A phenylalanine near the C-terminus of the target, a CARD domain-containing protein from Percomorphaceae, stood out in a helical site that was largely hydrophobic and flanked by arginines. The binder was an antibody Fv. Nothing was measured experimentally: all structures and effects on binding described here were computed.

Target sequence: MLTLQDRLLLVRTQFISRVSESVLDQLLDNLLERGVVNDEEMQSVRAKIRADKARDLIDTVRRKGTEAKVVLLTFVFLISGH

Starting Fv: VH: QVQLQQSGPGLVKPSGTLSLTCAVSGASVGGIYLWSWVRQSPGRGLEWIGGIFLGSITNYSPSLKSRVTMSVDQPKNQFSLHLTSVTAADTAVYYCARWDGVFDYWGQGTLVTVSS VL: DIQLTQSPSSLSVSVGDRVTITCRASQALIGLLAWYQQKPGKAPKLLLYADDNLASGVPSRFSGSGSGTDFTLTISSLQPEDFATYYCQHLHPLIFFGGGTKVEIK

Folding the sequences together gives this model.
Amino acid sequence: MLTLQDRLLLVRTQFISRVSESVLDQLLDNLLERGVVNDEEMQSVRAKIRADKARDLIDTVRRKGTEAKVVLLTFVFLISGH
Amino acid sequence: QVQLQQSGPGLVKPSGTLSLTCAVSGASVGGIYLWSWVRQSPGRGLEWIGGIFLGSITNYSPSLKSRVTMSVDQPKNQFSLHLTSVTAADTAVYYCARWDGVFDYWGQGTLVTVSS
Amino acid sequence: DIQLTQSPSSLSVSVGDRVTITCRASQALIGLLAWYQQKPGKAPKLLLYADDNLASGVPSRFSGSGSGTDFTLTISSLQPEDFATYYCQHLHPLIFFGGGTKVEIK
Repeated sequence: MLTLQDRLLLVRTQFISRVSESVLDQLLDNLLERGVVNDEEMQSVRAKIRADKARDLIDTVRRKGTEAKVVLLTFVFLISGH
Repeated sequence: QVQLQQSGPGLVKPSGTLSLTCAVSGASVGGIYLWSWVRQSPGRGLEWIGGIFLGSITNYSPSLKSRVTMSVDQPKNQFSLHLTSVTAADTAVYYCARWDGVFDYWGQGTLVTVSS
Repeated sequence: DIQLTQSPSSLSVSVGDRVTITCRASQALIGLLAWYQQKPGKAPKLLLYADDNLASGVPSRFSGSGSGTDFTLTISSLQPEDFATYYCQHLHPLIFFGGGTKVEIK
């Protein structure tokens, strides 16, 4: 059975290549509002530009708990079906 | 804490438009949640109709895509379903639901009957 | 699009029985699979998410297993409140439900 961490790895390149800066900022805001990430983690992510921001975000979430991983994996699939 | 309250007519004439609204309390409509509509007809089980996230990005079931639209009214904290050109096959119980990897909160359900 | 096929469509069982319900995907899933319980006149209730994780407040007699295309919901010892219809649901990339499995009293 693939772990959530492994599933996020499988979709990593797609996420980095497809997500816009403005959508990334909305995603960051919503992850903070849900409390699944904290401000310290996101300070470094916010300081980066699009591709590096996306890379840092997904790699950070891959180290977080189940809820954070489910939220991000969900988001990647929703933007893929769009 | 999160509650979804449905409203809309339960009887629609054939070829008409089914319109339902879901009022949300305890959470903000929008963001990365997928605010969805799901229906259930006798013998067909649960069918996801579509949803809206980030306040504007819609995903619709391929089988219904040509007849469905969804929208968010952020000031009222509501989201709505419109299904056009209805037939008897659209008779079902309609639910609004919030999806964040699973459907965690559901509306009360609205039986919509398509009949002359 | 990925189709979900649940089996059986219904079963008649007694309190205390071990119940196994299967959900088969038409192709391997990298997305999320969930299980729901629905009683007549009620909205579905989440049982399991992300394949085999128990939702909050769900009794430990419920468990999930499986990988790739084949997923299973197990009730280790059926209780009177477990008579219901069960649905699997996946995301990849759209949301689809299985056809349901009705669990009835024998």

Numbering runs sequentially along each chain, not by an antibody scheme. Binder residues are marked heavy or light, and unmarked residues belong to the target.

In the starting model, that phenylalanine, Phe77, lay against light Ile30, light Leu91 and light His92. The heavy chain covered Leu27, Phe75, Leu78 and Ile79, while heavy Asp100 formed a salt bridge with Arg34 and light Asp51 formed one with Arg7. Each variant was built on and compared with the incumbent, the best design up to that point.

## Variant 1: CDR-H1

Heavy I32L + heavy L34W ranked lower than the starting design. Heavy Ile32 had packed against Leu27, Asn30 and Phe75, and heavy Leu34 against Leu78. The variant could not be placed reliably on the target, so no new contacts were available to explain the result.

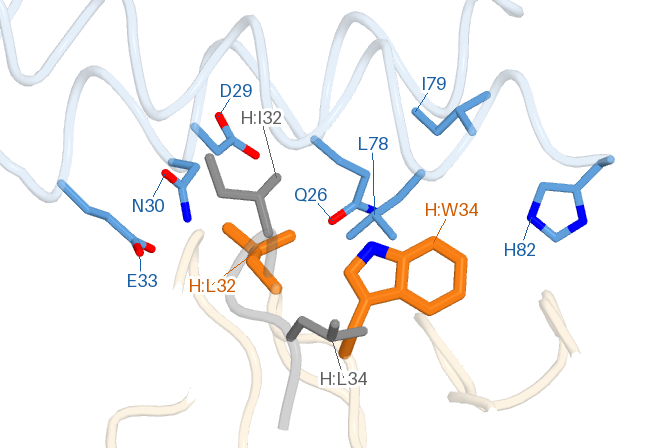
Heavy I32L + heavy L34W near Asn30, Leu78 and Ile79, with old side chains gray, new ones orange and target residues blue. Throughout, dashed lines are the polar contacts of just the one model drawn; the text goes by what most predictions agree on, which may be fewer bonds.

## Variant 2: CDR-L1 and CDR-L3

Light G31I + light P93F also came out behind in the prediction. Light Gly31 had made a backbone hydrogen bond to Arg7, and light Pro93 had rested on Ser80 and Gly81. Both mutations added bulk, but the binding geometry was too uncertain to show whether crowding was responsible.

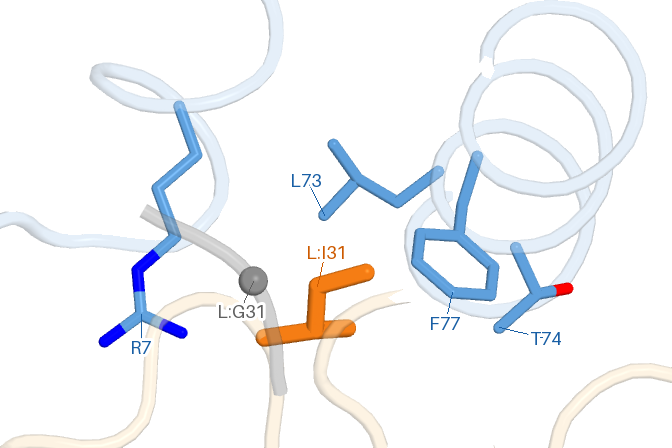
Light G31I with Arg7, Leu73, Thr74 and Phe77.

## Variant 3: CDR-H1, CDR-H3 and CDR-L3

With heavy L34W + heavy F103S + light P93Y, the modelled interface improved greatly. Heavy Trp34 extended the leucine's contact with Leu78 to Ile79, and light Tyr93 added Phe77 to the proline's contacts with Ser80 and Gly81. Heavy position 103 made no persistent contact before or after, although neighbouring heavy Val102 now met Glu67 and Val70. Broader hydrophobic coverage may have helped, but no single mutation could be credited. All three were carried forward.

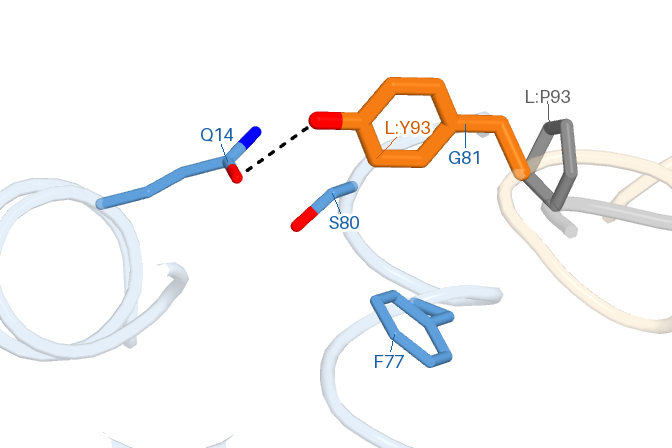
Light P93Y with Gln14, Phe77, Ser80 and Gly81.

## Variant 4: CDR-H1 and CDR-H3

Heavy Y33V + heavy D100T ranked below the new incumbent. Heavy Tyr33 had packed against Arg34 while heavy Asp100 paired with its charge. The valine lost steady contact, and the neutral threonine only grazed the arginine and nearby residues. Removing both the aromatic and the acidic partner of Arg34 was the likely cost.

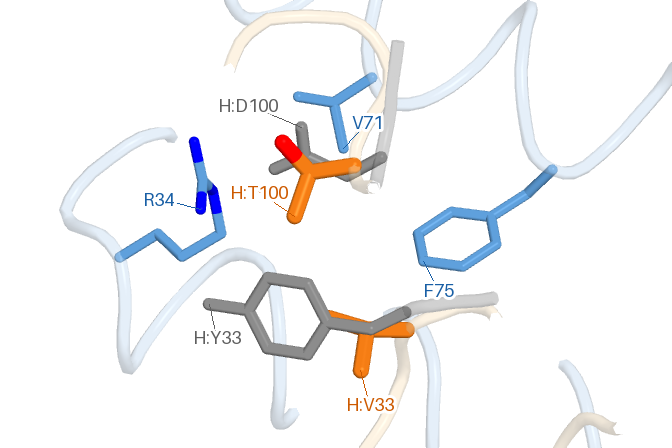
Heavy D100T + heavy Y33V with Arg34, Val71 and Phe75.

## Variant 5: CDR-H3 and CDR-L1

The modelled interface deteriorated with heavy G101D + light I30Y. Marginal contacts gave way to firmer ones, heavy Asp101 settling on Thr74 and light Tyr30 on Leu10, while heavy Val102 lost Val71. A carboxylate beside this mostly nonpolar helix may have been costly to shield from water.

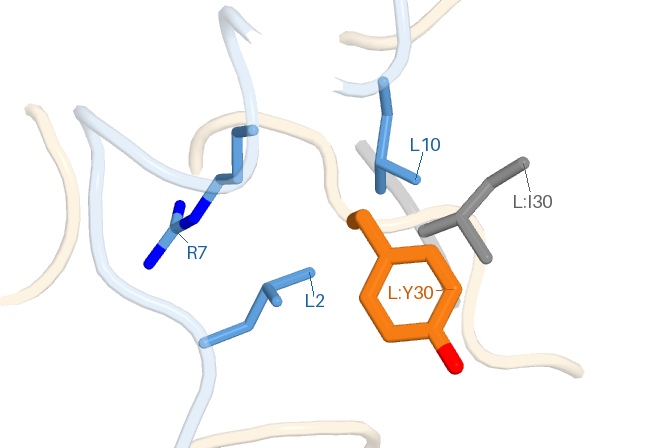
Light I30Y with Leu2, Arg7 and Leu10.

## Variant 6: CDR-H3 and CDR-L3

Heavy V102I + light Y93G left the ranking essentially unchanged. Heavy Ile102 met Glu67, Val70 and Val71 just as the valine had. Light Gly93 gave up the tyrosine's packing on Phe77, Ser80 and Gly81 but formed a main-chain hydrogen bond with the backbone of Phe77, which may have compensated. Neither mutation was retained.

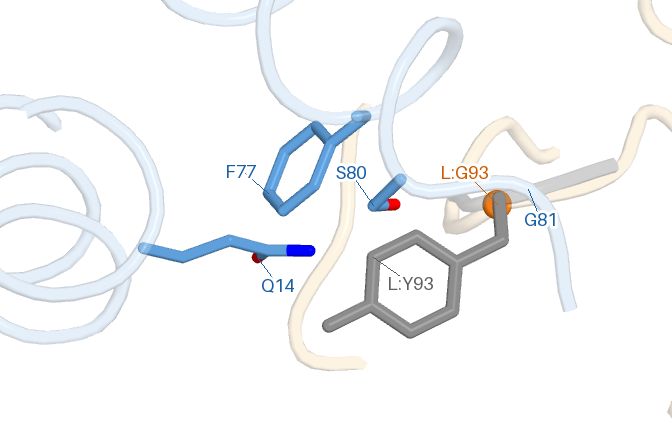
Light Y93G with Gln14, Phe77, Ser80 and Gly81.

## Variant 7: CDR-H1 and CDR-L1

Heavy I32L + light L29I came out ahead in the prediction. Heavy Leu32 kept the contacts that the isoleucine by then made with Leu27, Asn30, Leu31, Arg34 and Val71, and added a backbone hydrogen bond to Arg34. Heavy Phe53 gained Leu27, and heavy Ile57 gained Val23 and Phe75. Light position 29 stayed off the interface.

Leucine branches further from the backbone than isoleucine and may have seated the loop better in this background, though its effect was not isolated. Both mutations entered the incumbent.

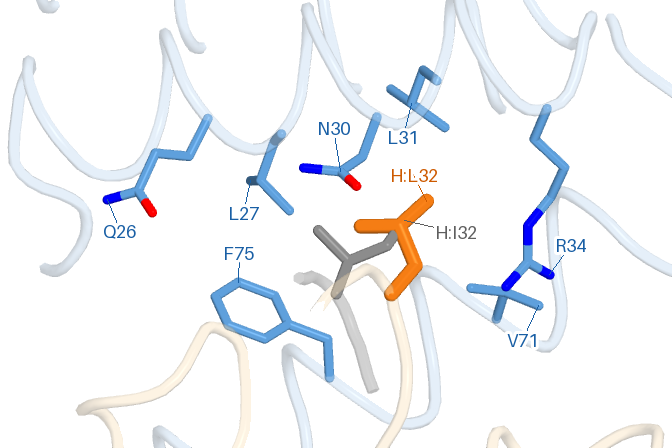
Heavy I32L with Leu27, Asn30, Leu31, Arg34 and Val71.

## Variant 8: CDR-H2 and CDR-H3

Heavy F53Y + heavy G101A ranked lower. Heavy Tyr53 kept the phenylalanine's contact with Phe75 but lost Leu27. Heavy Ala101 packed against Thr74, which the glycine had only brushed, and heavy Leu32 withdrew from Leu31, Arg34 and Val71. Either the hydroxyl in a hydrophobic patch or the added methyl could have disturbed the fit.

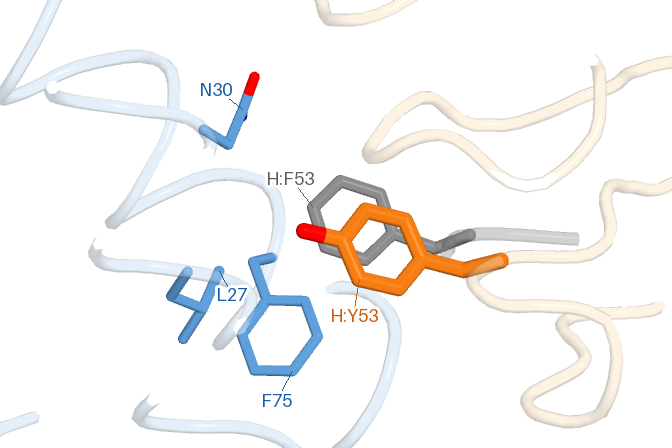
Heavy F53Y with Leu27, Asn30 and Phe75.

## Variant 9: CDR-H1

Heavy Y33W + heavy W34V finished about level with the incumbent, which was kept. Heavy Trp33 lay against Arg34 as the tyrosine had, suggesting that either ring would serve. Heavy Val34 retained Phe75 and Leu78 but lost Ile79. Heavy Phe53 picked up Leu78 and Ile79, apparently covering for the smaller side chain.

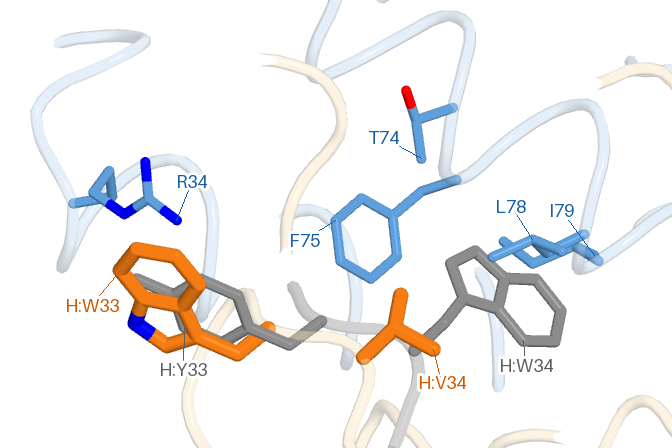
Heavy W34V + heavy Y33W with Arg34, Phe75, Leu78 and Ile79.

## Variant 10: CDR-H1 and CDR-L3

The prediction placed heavy G31L + light Y93W behind the incumbent. Heavy Leu31, like the glycine, only skimmed the surface around Asn30. Light Trp93 still covered Phe77, Ser80 and Gly81, but lost the packing and hydrogen bond that the tyrosine now made with Gln14. Since glycine had been tolerated at light position 93, that loss alone was an uncertain explanation, and the poorly buried leucine may have contributed.

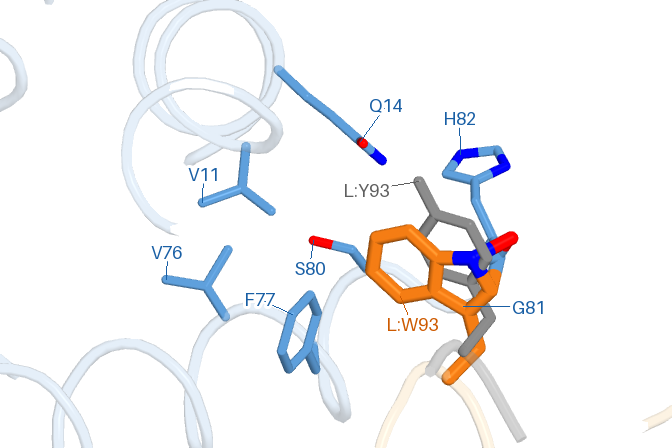
Light Y93W with Gln14, Phe77, Ser80 and Gly81.

## Variant 11: CDR-H1, CDR-L1 and CDR-L3

Heavy L32I + light I29L + light L91F ranked lower. Restored heavy Ile32 shifted toward Gln26 and Phe75, giving up Leu31, Val71 and Arg34, hydrogen bond included. Light position 29 remained out of contact. Light Phe91 met only Thr74, whereas the leucine had also reached Phe77 and Leu78, so a rigid ring seemed less suited to this stretch of helix.

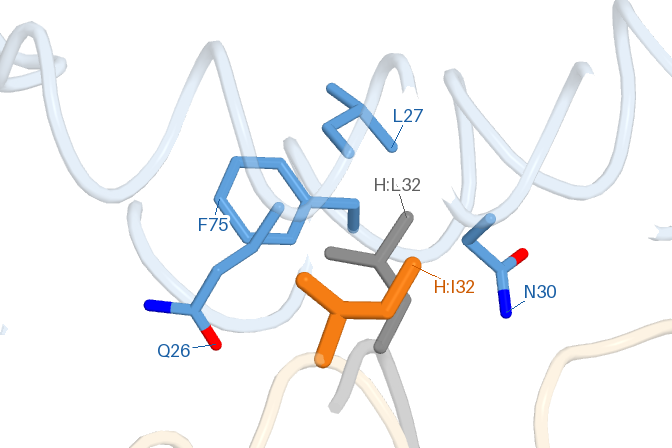
Heavy L32I with Gln26, Leu27, Asn30 and Phe75, the old binder overlaid on the new pose.

## Variant 12: CDR-H1 and CDR-L2

With heavy G31E + light D51L, the modelled interface deteriorated sharply. Light Leu51 still touched Met1 but could not reproduce the aspartate's salt bridge with Arg7. Heavy Glu31 found no stable partner, and heavy Leu32 lost Leu31, Arg34 and Val71. The broken charge pair was a plausible main cause, although it was not tested alone.

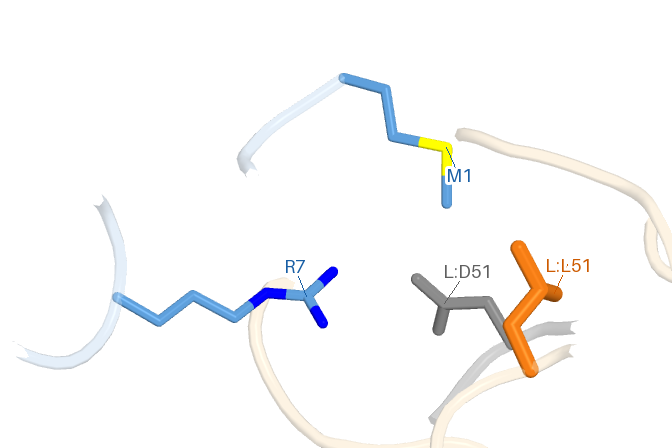
Light D51L with Met1 and Arg7.

## Variant 13: CDR-H2, CDR-L1 and the light framework

Heavy F53H + light L32D + light Y49N ranked far lower. Heavy Phe53 had packed against Leu27 and Phe75, light Leu32 against Leu73 and Phe77, and light Tyr49 against Val70. Their more polar replacements made only glancing contacts, and the Fv shifted on the target. The nonpolar surface probably offered these groups little in exchange for their hydration.

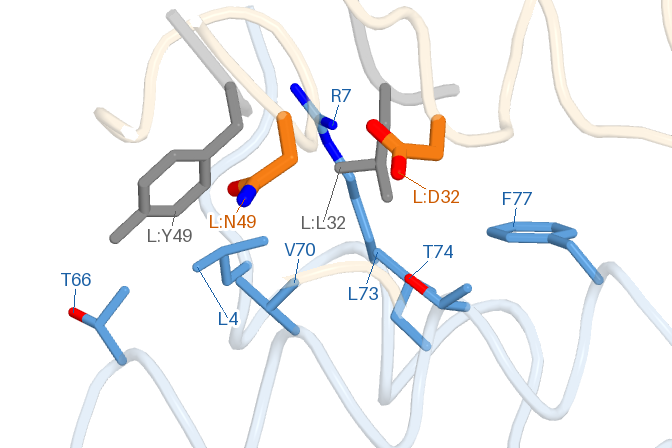
Light L32D + light Y49N with Val70, Leu73, Thr74 and Phe77.

## Variant 14: CDR-H2 and CDR-L2

Heavy L54I + heavy N59R + light N53I came out behind in the prediction. Heavy Ile54 kept Gln26, heavy Arg59 preserved the hydrogen bond to the Leu78 backbone while reaching Gly81 and His82, and light Ile53 packed more firmly on Thr66. These contacts did not explain the decline, although light Tyr93 lost its hydrogen bond to Gln14 and its packing on Phe77.

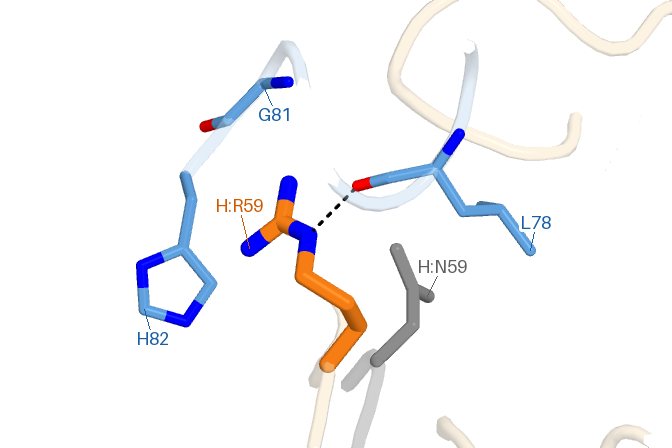
Heavy N59R with Leu78, Gly81 and His82.

## Variant 15: CDR-H3 and CDR-L1

A large drop in rank followed heavy D100V + light G31W. Heavy Val100 packed against Arg34 and Val71 but lacked the charge for a salt bridge. Light Trp31 kept the backbone hydrogen bond to Arg7 and added packing on Arg7, Leu10 and Phe77. As with threonine in variant 4, a neutral residue appeared unable to replace the aspartate, though the bulky tryptophan may also have strained the fit.

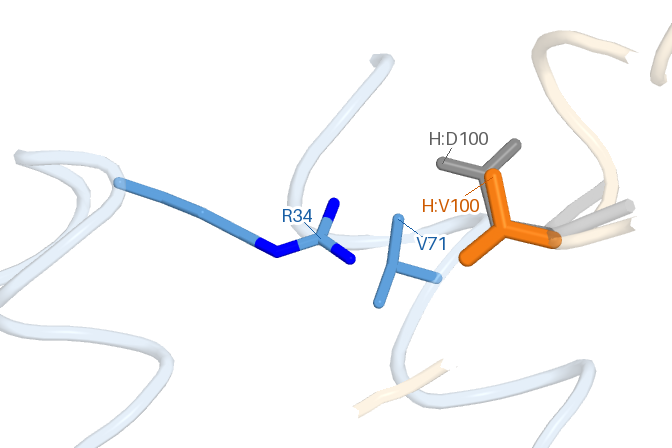
Heavy D100V with Arg34 and Val71.

## Variant 16: CDR-H3 and CDR-L3

Heavy W99L + heavy S103Q + light Y93G fell far behind in the prediction. Heavy Trp99 had covered Thr74 and Leu78, whereas the leucine made no lasting contact. Heavy Gln103 stayed off the target, and light Gly93 again traded side-chain contacts for a backbone bond with Phe77. Because that trade had been tolerated in variant 6, the missing indole was the leading suspect.

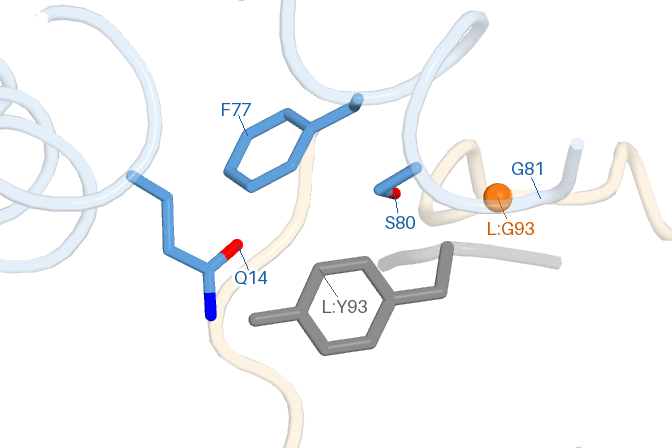
Light Y93G with Gln14, Phe77, Ser80 and Gly81.

## Variant 17: CDR-H1 and CDR-L1

Heavy W34L + light I29L ranked much the same as the incumbent and was not adopted. Heavy Leu34 held Leu78 but lost Phe75 and Ile79, while heavy Phe53 again moved onto Leu78 and Ile79. Light position 29 still made no contact. These reversions suggested that heavy Trp34 was dispensable and that the gain in variant 7 owed more to heavy Leu32 than to light Ile29.

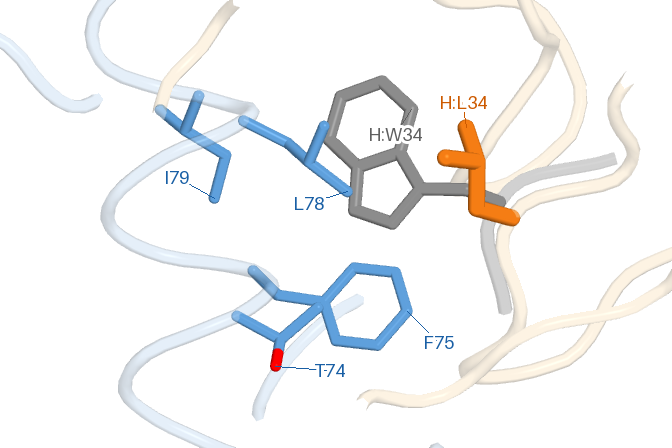
Heavy W34L with Thr74, Phe75, Leu78 and Ile79.

## Variant 18: CDR-H1 and CDR-H3

The modelled interface deteriorated markedly with heavy Y33Q + heavy G101N. Heavy Gln33 merely grazed Arg34, against which the tyrosine had packed. Heavy Asn101 gained packing on Val70 and Thr74 and a hydrogen bond to the latter, but heavy Leu32 lost Leu31 and Arg34. The new contacts apparently could not offset the weaker hold around Arg34.

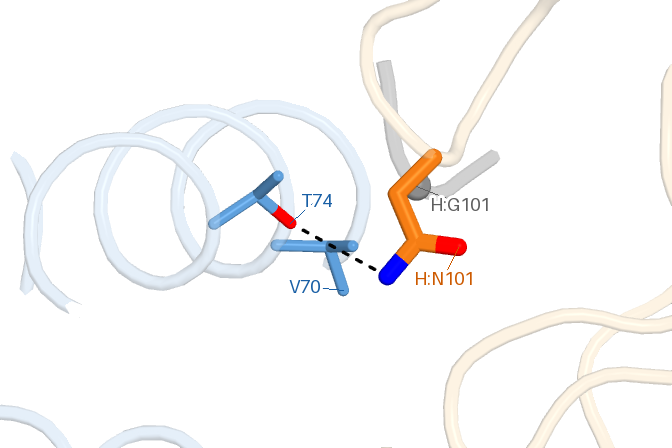
Heavy G101N with Val70 and Thr74.

## The resulting design and its target

Variant 7 was the best design overall, ranking far higher than the start, with a confidently modelled interface. It carried heavy I32L + heavy L34W + heavy F103S + light L29I + light P93Y.

Final Fv: VH: QVQLQQSGPGLVKPSGTLSLTCAVSGASVGGLYWWSWVRQSPGRGLEWIGGIFLGSITNYSPSLKSRVTMSVDQPKNQFSLHLTSVTAADTAVYYCARWDGVSDYWGQGTLVTVSS VL: DIQLTQSPSSLSVSVGDRVTITCRASQAIIGLLAWYQQKPGKAPKLLLYADDNLASGVPSRFSGSGSGTDFTLTISSLQPEDFATYYCQHLHYLIFFGGGTKVEIK

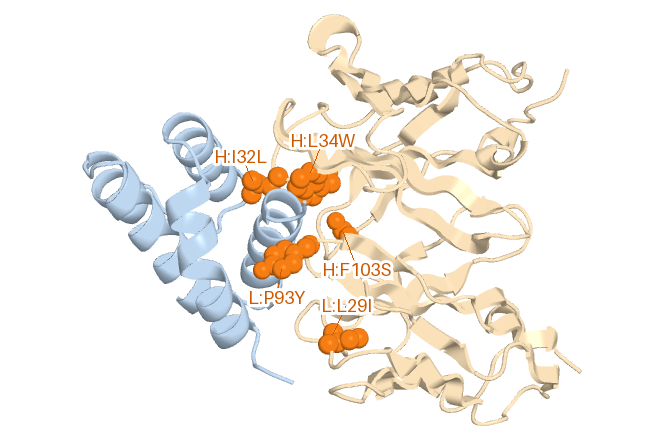
The final complex, with the target pale blue, the binder pale orange and side chains that differ from the start as orange spheres.

The predictions favored a hydrophobic centre flanked by salt bridges, although the combined mutations leave individual preferences as inferences. The centre was best covered by heavy Trp99 on Thr74 and Leu78, heavy Phe53 on Leu27 and Phe75, and light Leu32 and light Leu91 around Phe77. Arg7 called for an acid at light 51. Arg34 was best met by an acid at heavy 100, an aromatic ring at heavy 33 and leucine at heavy 32.

Other positions were more permissive. Heavy 34 accepted valine, leucine or tryptophan, and heavy 102 valine or isoleucine. Light 93 could use either tyrosine packing or a glycine backbone bond.

The predictions argued against neutralizing either aspartate, putting polar groups on the hydrophobic centre, or shrinking heavy Trp99. They also favored keeping glycine at heavy 31, heavy 101 and light 31, since every variant that placed a side chain at one of these positions ranked lower, even when it gained contacts.